The starting design is a 73-residue minibinder with three helices, set against a mostly helical face of a GNAT acetyltransferase domain-containing protein from Microbulbifer. All structures and binding effects described here are computed predictions, not measurements.

Target sequence: MIRRLITSDAERLQRLWMDTFSQAHPSLPLCYWRARLPDLHRCWGEETVLVYCSGGTDRADGMIATSKGGELTCLFVARALQGTGAGSDLLSGVLGTQPWLSVCVLEENLGARYFFQRHGFREHERRYCPVARQDQLLMHRAGRRSNLRTRA

Starting design: MSAEELDDEEREFLAGLLLYFMVFLDQNPDAPEADRRYAREKIAEGERRLGAEELERLYKERERYAAEFGFRR

Backbone model:
């Protein structure tokens, strides 16, 4: 089930975010992610924020956030749900209203890079990120007419 | 986990969460009462876990947090 973010999701989503991002980025220690908590909190104020709930529960087990300009600022699901289609369901939830999206992914996050490639995203630009000590990849859906009629 | 397991890492985790709720209340006076009540309850719970001195420090930090991290528009 996919629903809008509610205030009571905050503690669990913060815990899940910390767990999943540290796992996806083996070169970055937990203190790196603790320092970036404000970035997660900023995502909760984005134009569109959806939450994934496993069948039979109202518990937040993943989230996606997109800005009004079509930037995917956050996407994660509980580790137990990775590979089950939960992330694809969240992405489909935003693509219904934002057919063109961009996302930034750190180069070591192979799972995310594969996930976005499977969903039609292609690497557009790569820049070195000194804080993360690796490249950050800008990916977007190739060939979309994002600034014509189809994009909000 | 118990309150005794609030080492520096968990203290920072909780502090970050409470800052979010404090700024949420400042920026959203018109939010549904249920959401505002939940935020106030979590802040009160945070006082019991972190102590009043830590909570006061967080209240003083919330203006900087809100100014730098975008809850204010």
């Amino acid at each position: 089930m996919i629903r809008r973010l509610i205030t009571s999701d905050a503690e669990r989503l913060q815990r899940l975010w910390m767990d999943t991002f540290s796992q996806a980025h083996p070169s970055l220690p937990l203190c790196y992610w603790r320092a970036r908590l404000p970035d997660l909190h900023r995502c909760w104020g984005e134009e569109t924020v959806l939450v994934y709930c496993s069948g039979g529960t109202d518990r937040a087990d993943g989230m996606i956030a997109t800005s009004k300009g079509g930037e995917l600022t956050c996407l994660f699901v509980a580790r137990a749900l990775q590979g089950t289609g939960a992330g694809s369901d969240l992405l489909s939830g935003v693509l219904g209203t934002q057919p063109w999206l961009s996302v930034c992914v750190l180069e070591e996050n192979l799972g995310a890079r594969y996930f976005f490639q499977r969903h039609g995203f292609r690497e557009h630009e790569r820049r070195y990120c000194p804080v993360a000590r690796q490249d950050q990849l800008l990916m977007h859906r190739a060939g979309r007419r994002s600034n014509l009629r189809t994009r909000a | 986990m118990s309150a005794e397991e609030l080492d520096d890492e968990e203290r920072e985790f909780l502090a970050g969460l409470l800052l979010y709720f404090m700024v949420f209340l400042d920026q959203n006076p018109d939010a549904p009462e249920a959401d505002r009540r939940y935020a106030r309850e979590k802040i009160a719970e945070g006082e019991r876990r972190l102590g009043a001195e830590e909570l006061e420090r967080l209240y003083k930090e919330r203006e900087r947090y809100a100014a730098e991290f975008g809850f204010r528009r």

On binder helix 1, Glu9 and Glu12 form salt bridges with target Arg34, while Phe13, Leu17, Tyr20 and Phe21 cover a surface that includes target Ala10, Glu11, Gln14 and Trp44. Helix 2 rests on target Thr7 and Ser8. Helix 3 and the loop after it reach target Pro38, His41 and Arg42. Each round makes replacements in the binder and is compared with the running best, initially this design.

Round 1 tests F13Y, and computed binding goes down sharply. Phe13, on helix 1, lies against target Gln14 and Arg15 and has a backbone hydrogen bond to Gln14. With tyrosine, no reliable pose emerges, suggesting that the added hydroxyl is poorly accommodated at the tip of the ring.

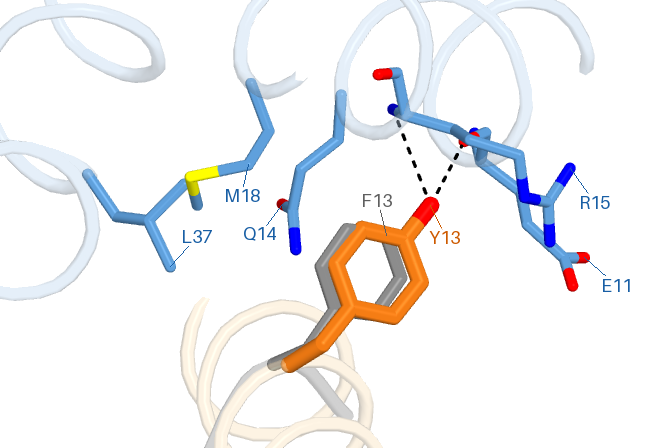
F13Y near target Gln14 and Arg15, with the old side chain gray, the new one orange and target residues blue. Each close-up shows one of several predicted models, with close polar atoms joined by dashes; only those that persist from model to model count as bonds in the text.

In round 2, E9T is predicted to be neutral. Threonine gives up the salt bridge to target Arg34 and only grazes target Leu30. Elsewhere, binder Glu10 pairs with target Arg15 and binder Asp35 hydrogen-bonds to target Thr7. The original bridge may be dispensable, or these gains may offset it.

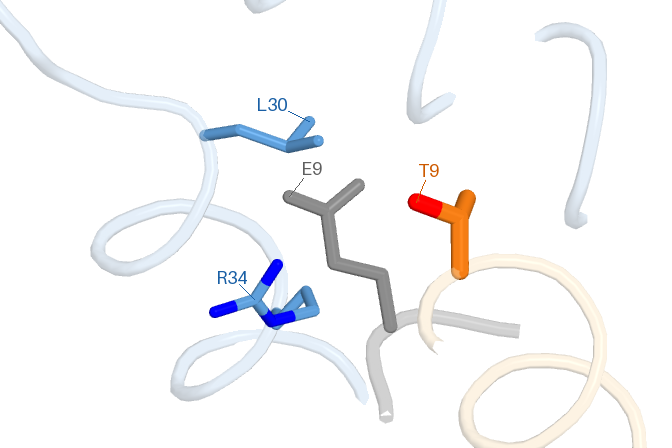
E9T with target Leu30 and Arg34.

Round 3 introduces F13H, which leaves computed binding about the same. Histidine retains the packing and the backbone hydrogen bond, and adds hydrogen bonds to target Gln14 and Arg15; binder Glu10 also pairs with Arg15. A compact, flat ring appears sufficient here. The starting design remains the running best.

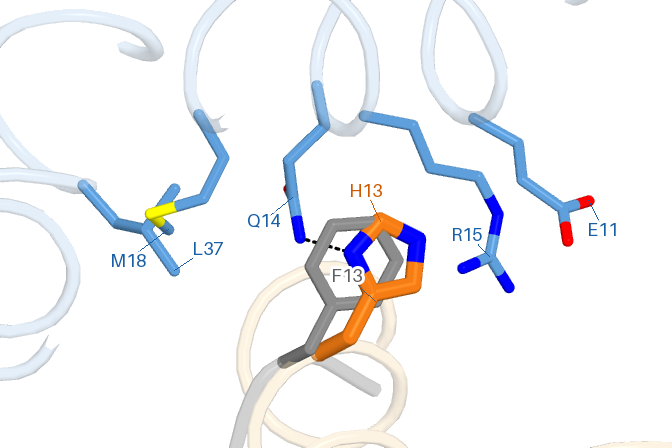
F13H with target Gln14, Arg15 and Met18.

Round 4 combines Y20S and Y65F, and the variant is much less likely to bind, by the model. Tyr20 had covered target Ala10, His41 and Trp44, while Tyr65, on helix 3, had hydrogen-bonded to His41. No dependable pose remains. Losing either the first residue's ring or the second's hydroxyl could be responsible.

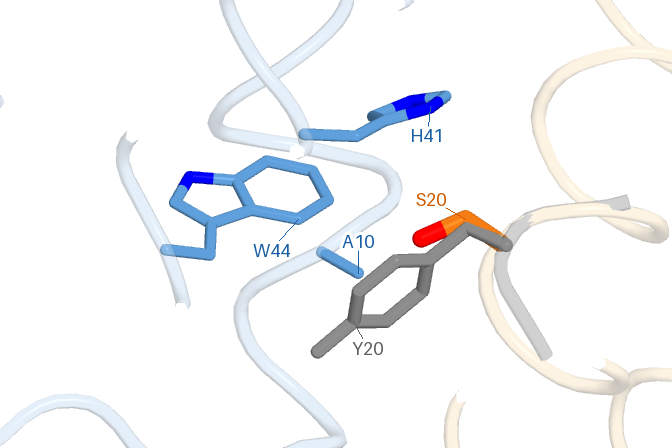
Y20S overlaid on the earlier pose, with target Ala10, His41 and Trp44.

With L17E in round 5, the modelled interface deteriorates greatly. Leu17, on helix 1, sits against target Ala10, Glu11 and Gln14, and the variant cannot be placed with confidence. Burying a carboxylate beside Glu11 is probably costly.

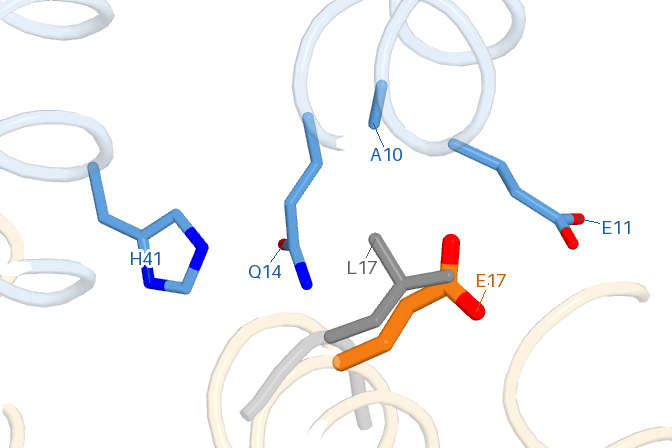
L17E overlaid on the earlier pose, with target Ala10, Glu11 and Gln14.

Round 6 tries L17F, which is predicted to be strongly deleterious. Again no convincing pose replaces the leucine's contacts. Phenylalanine is hydrophobic but bulkier and more rigid, so the site seems to select for shape as well as nonpolar character.

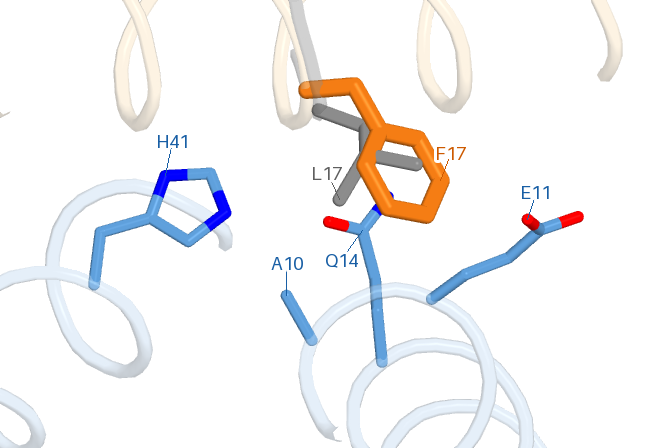
L17F with target Ala10, Glu11 and Gln14.

The replacement in round 7 is G16N, and computed binding goes up substantially. Gly16, on helix 1, scarcely reaches target Gln14 and His41, whereas asparagine packs against target Leu37. Binder Glu10 gains the salt bridge to target Arg15, although binder Phe69 loses contact with target Arg42. The new side chain plausibly fills a gap, and removing glycine may steady the helix. This variant becomes the running best.

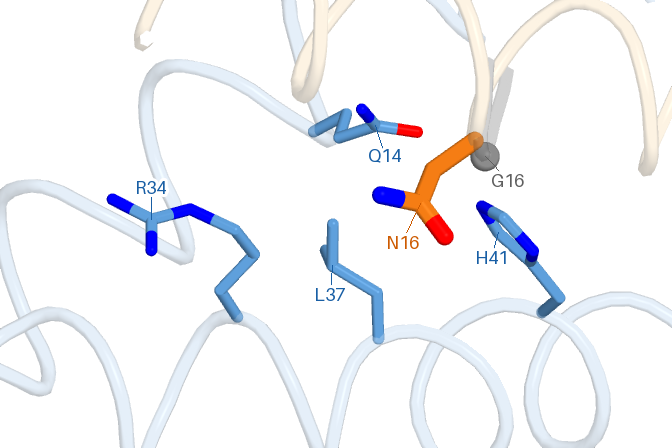
G16N with target Gln14, Leu37 and His41.

Round 8 pairs F13L with F71V and is predicted to bind much worse. Leu13 keeps its interactions with target Gln14 and reaches Met18, but no longer covers Glu11 or Arg15. In the terminal loop, Val71 loses the light contact Phe71 made with target His41 and Arg42. Position 13 gives up more packing, but the two effects cannot be separated.

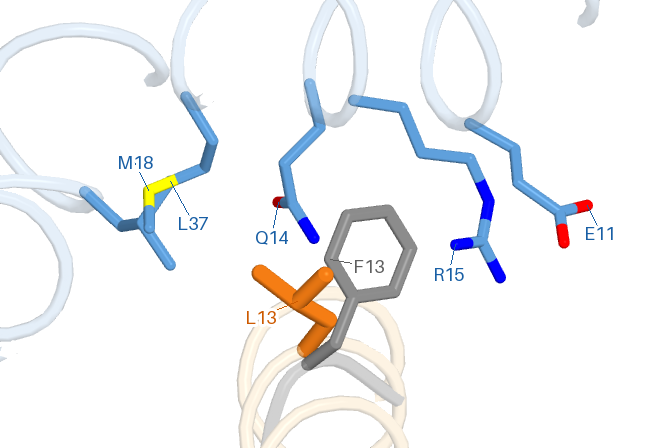
F13L with target Glu11, Gln14, Arg15 and Met18.

In round 9, L17E and Y65G together are predicted to be highly deleterious. The variant has no reliable pose, having lost the leucine over target Ala10 and the tyrosine at target Pro38 and His41. L17E had a similar effect alone, so little is learned about the glycine.

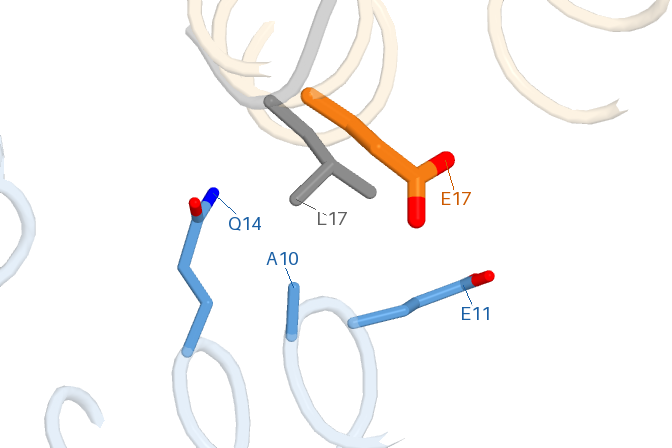
L17E overlaid on the earlier pose, with target Ala10, Glu11 and Gln14.

Round 10 brings E9D and Y65L, and computed binding goes down steeply. Asp9 preserves the salt bridge to target Arg34. Leu65, however, makes no lasting target contact, and binder Phe69 slips off target Pro38. The contacts point toward position 65, though they do not isolate it.

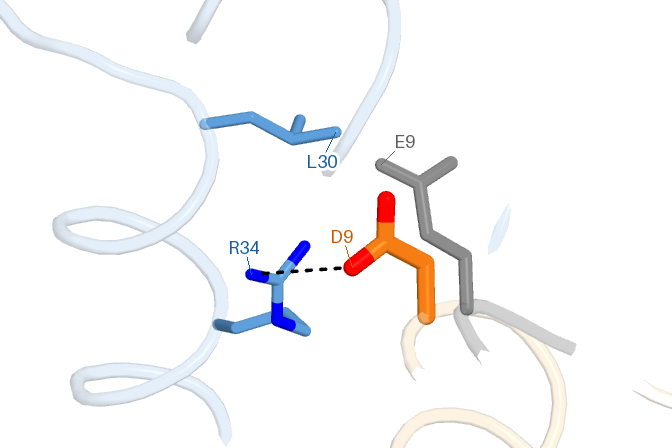
E9D with target Leu30 and Arg34.

Round 11 makes Y65A alone, and the design is far less likely to bind, by the model. Alanine provides neither the packing on target Pro38 nor the hydrogen bond to His41, and the bridge from binder Glu10 to target Arg15 also disappears. Tyrosine's long ring and terminal hydroxyl probably anchor helix 3, consistent with the earlier variants at this position.

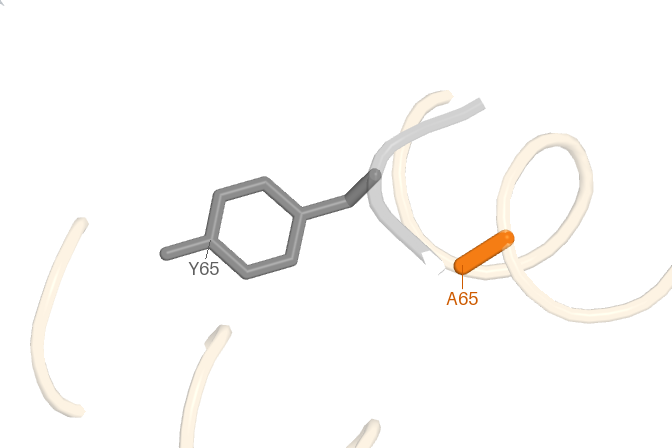
Y65A, with the old binder overlaid on the new pose and no target residue near enough to draw.

For E10N, in round 12, the modelled interface deteriorates markedly. Uncharged asparagine loses the salt bridge from helix 1 to target Arg15 and finds no stable partner. New packing of binder Phe71 on target His41 does not compensate. The charge appears valuable in this design, although forming the same bridge brought no net gain in rounds 2 and 3.

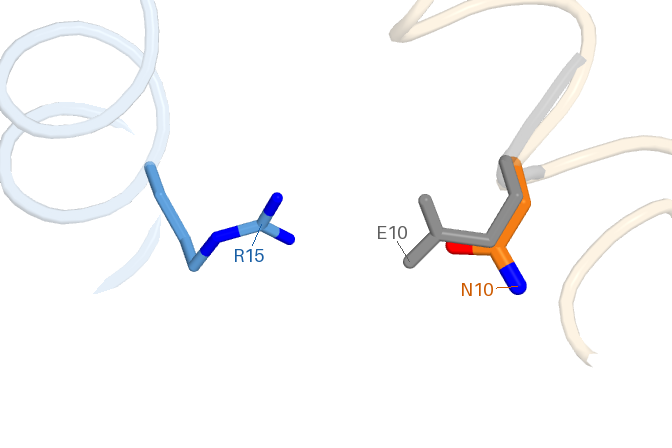
E10N with target Arg15.

Round 13 tests D35E, which is predicted to be beneficial. Asp35, on helix 2, simply rests against target Thr7. Glutamate also touches target Ile6 and hydrogen-bonds to both the side chain and backbone of Thr7. The extra methylene probably brings the carboxylate within better reach of these donors. The replacement joins G16N in the running best.

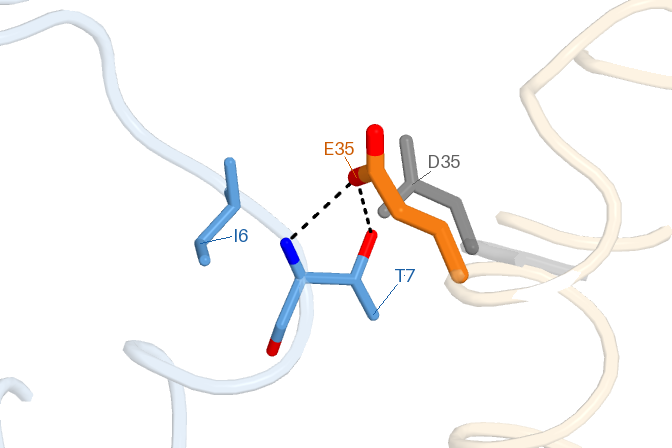
D35E with target Ile6 and Thr7.

In round 14, L17K is predicted to bind worse. The binder adopts a different pose, in which Lys17 packs on target Pro26 and hydrogen-bonds to Ser27. Although lysine might in principle pair with target Glu11, it leaves that patch altogether, again suggesting that the original site favors a compact aliphatic residue.

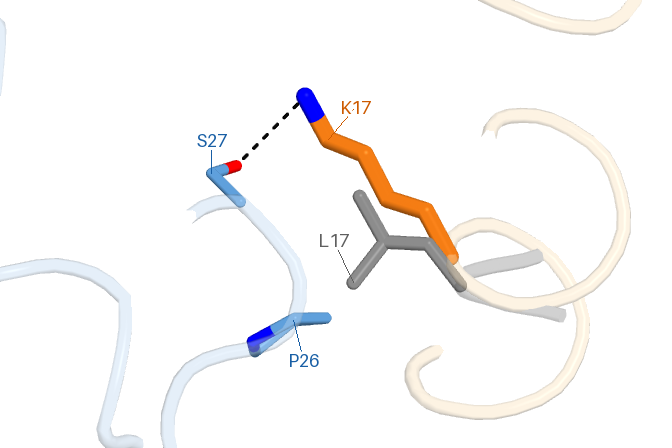
L17K with target Pro26 and Ser27, the old binder overlaid on the new pose.

Round 15 combines L17F and K42Y, and computed binding goes down by a wide margin. No trustworthy pose is found. Tyrosine removes the salt bridge between Lys42, on helix 2, and target Glu11, but L17F alone could account for the result, as round 6 shows.

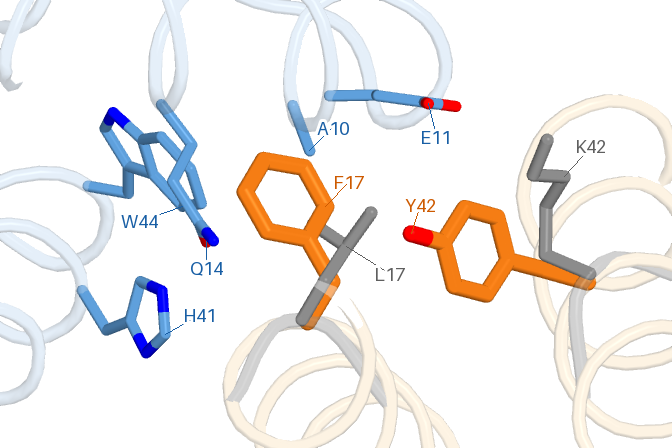
L17F and K42Y overlaid on the earlier pose, with target Ala10, Glu11 and Gln14.

With F24Q and Y38W in round 16, the design is predicted to bind far worse. Binder Phe24 had packed on target Thr7, and binder Tyr38 on Thr7 and Ser8; the variant has no well-defined placement. Lost hydrophobic cover at 24, crowding at 38, or both may explain this.

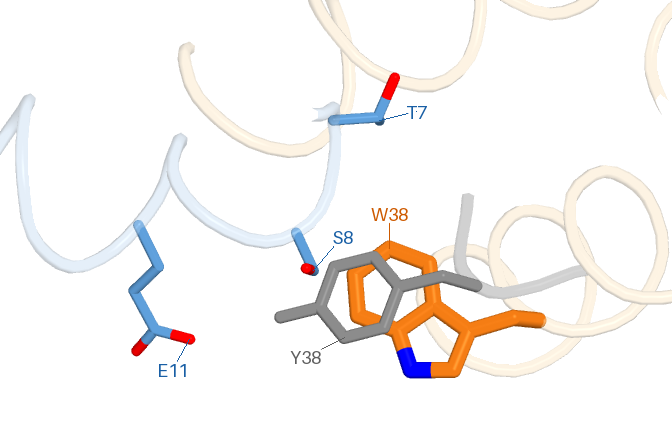
Y38W with target Thr7, Ser8 and Glu11.

Round 17 introduces E9Q and A39L, and the modelled interface improves. Glu9 now contacts target Leu30, whereas Gln9 packs on Arg34. On helix 2, Leu39 settles against target Thr7, which alanine had only brushed. Binder Phe13 gains contact with target Glu11, binder Tyr20 with Thr7, and binder Glu68 forms a salt bridge with Arg42. In exchange, binder Glu35 leaves target Ile6, Tyr38 leaves Thr7, and Lys42 loses its bridge to Glu11. Fuller packing may explain the gain, but neither replacement can be credited alone. Both enter the running best.

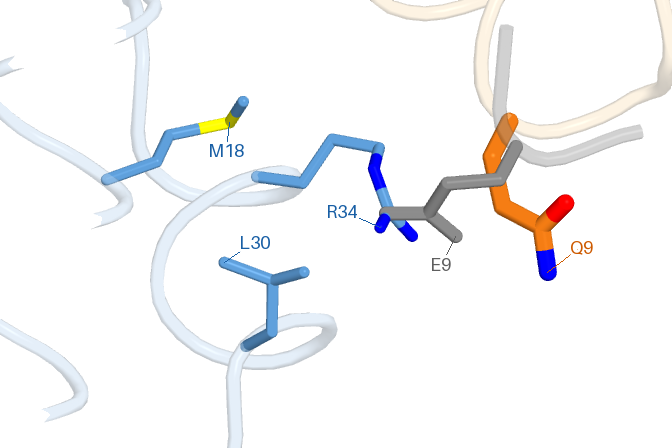
E9Q with target Met18, Leu30 and Arg34.

In round 18, E35M is predicted to be severely deleterious. Methionine is comparable in length to glutamate but cannot reproduce its strong hydrogen bonding to target Thr7, and the pose becomes uncertain. Taken with D35E, this suggests that the position needs both reach and a good acceptor.

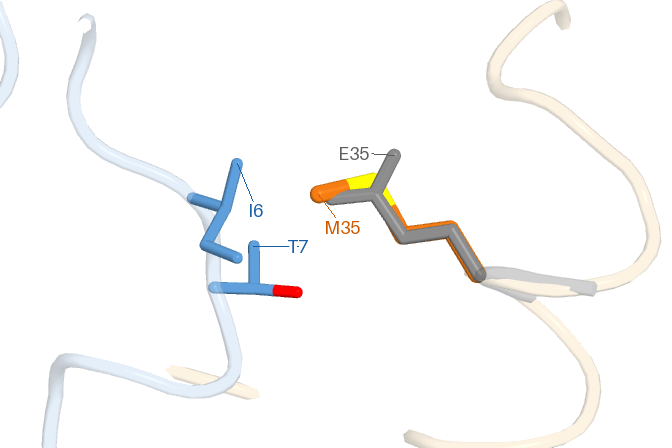
E35M overlaid on the earlier pose, with target Ile6 and Thr7.

Round 19 makes F13S, and computed binding goes down heavily. Phe13 spans target Glu11, Gln14, Arg15 and Met18, and with serine no reliable pose is obtained. Serine is probably too small to cover this surface.

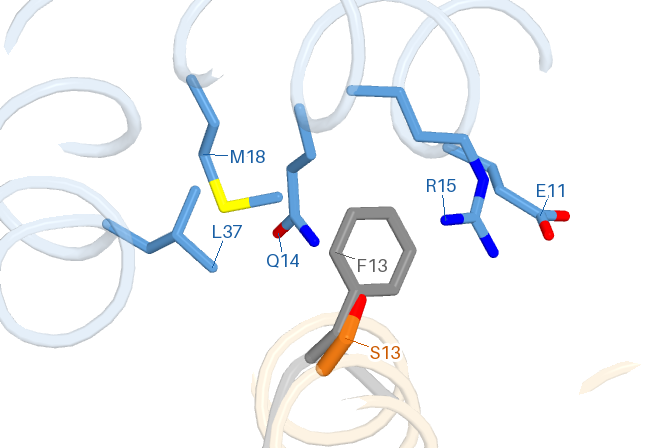
F13S overlaid on the earlier pose, with target Glu11, Gln14, Arg15 and Met18.

The best design overall is that of round 17, carrying E9Q, G16N, D35E and A39L. It has a confidently modelled interface and is predicted to bind much better than the start.

Final design: MSAEELDDQEREFLANLLLYFMVFLDQNPDAPEAERRYLREKIAEGERRLGAEELERLYKERERYAAEFGFRR

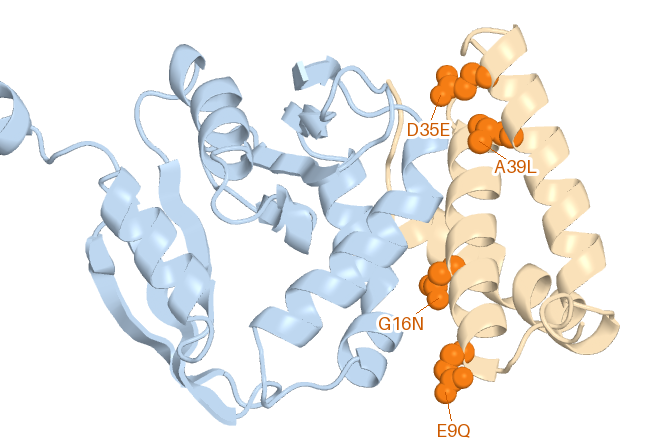
The final complex, with the target pale blue, the binder pale orange and side chains that differ from the start as orange spheres.

For this target, the predictions favor a closely fitted helix 1. Binder position 13 needs a flat ring over target Gln14 and Arg15: phenylalanine or histidine serves, whereas tyrosine and serine do not. Leucine is preferred at 17, where charged and aromatic replacements are to be avoided. Asparagine at 16 reaches target Leu37, and glutamate at 10 pairs with Arg15, while position 9 can do without a charge.

At either side of this helix, the predictions favor polar anchors: glutamate at 35 for target Thr7, and tyrosine at 65 for target His41. Swapping either for a nonpolar side chain is disfavored. Leucine at 39 and the aromatic residues at 20, 24, 38 and 71 are reasonable to keep, although their support comes only from paired replacements.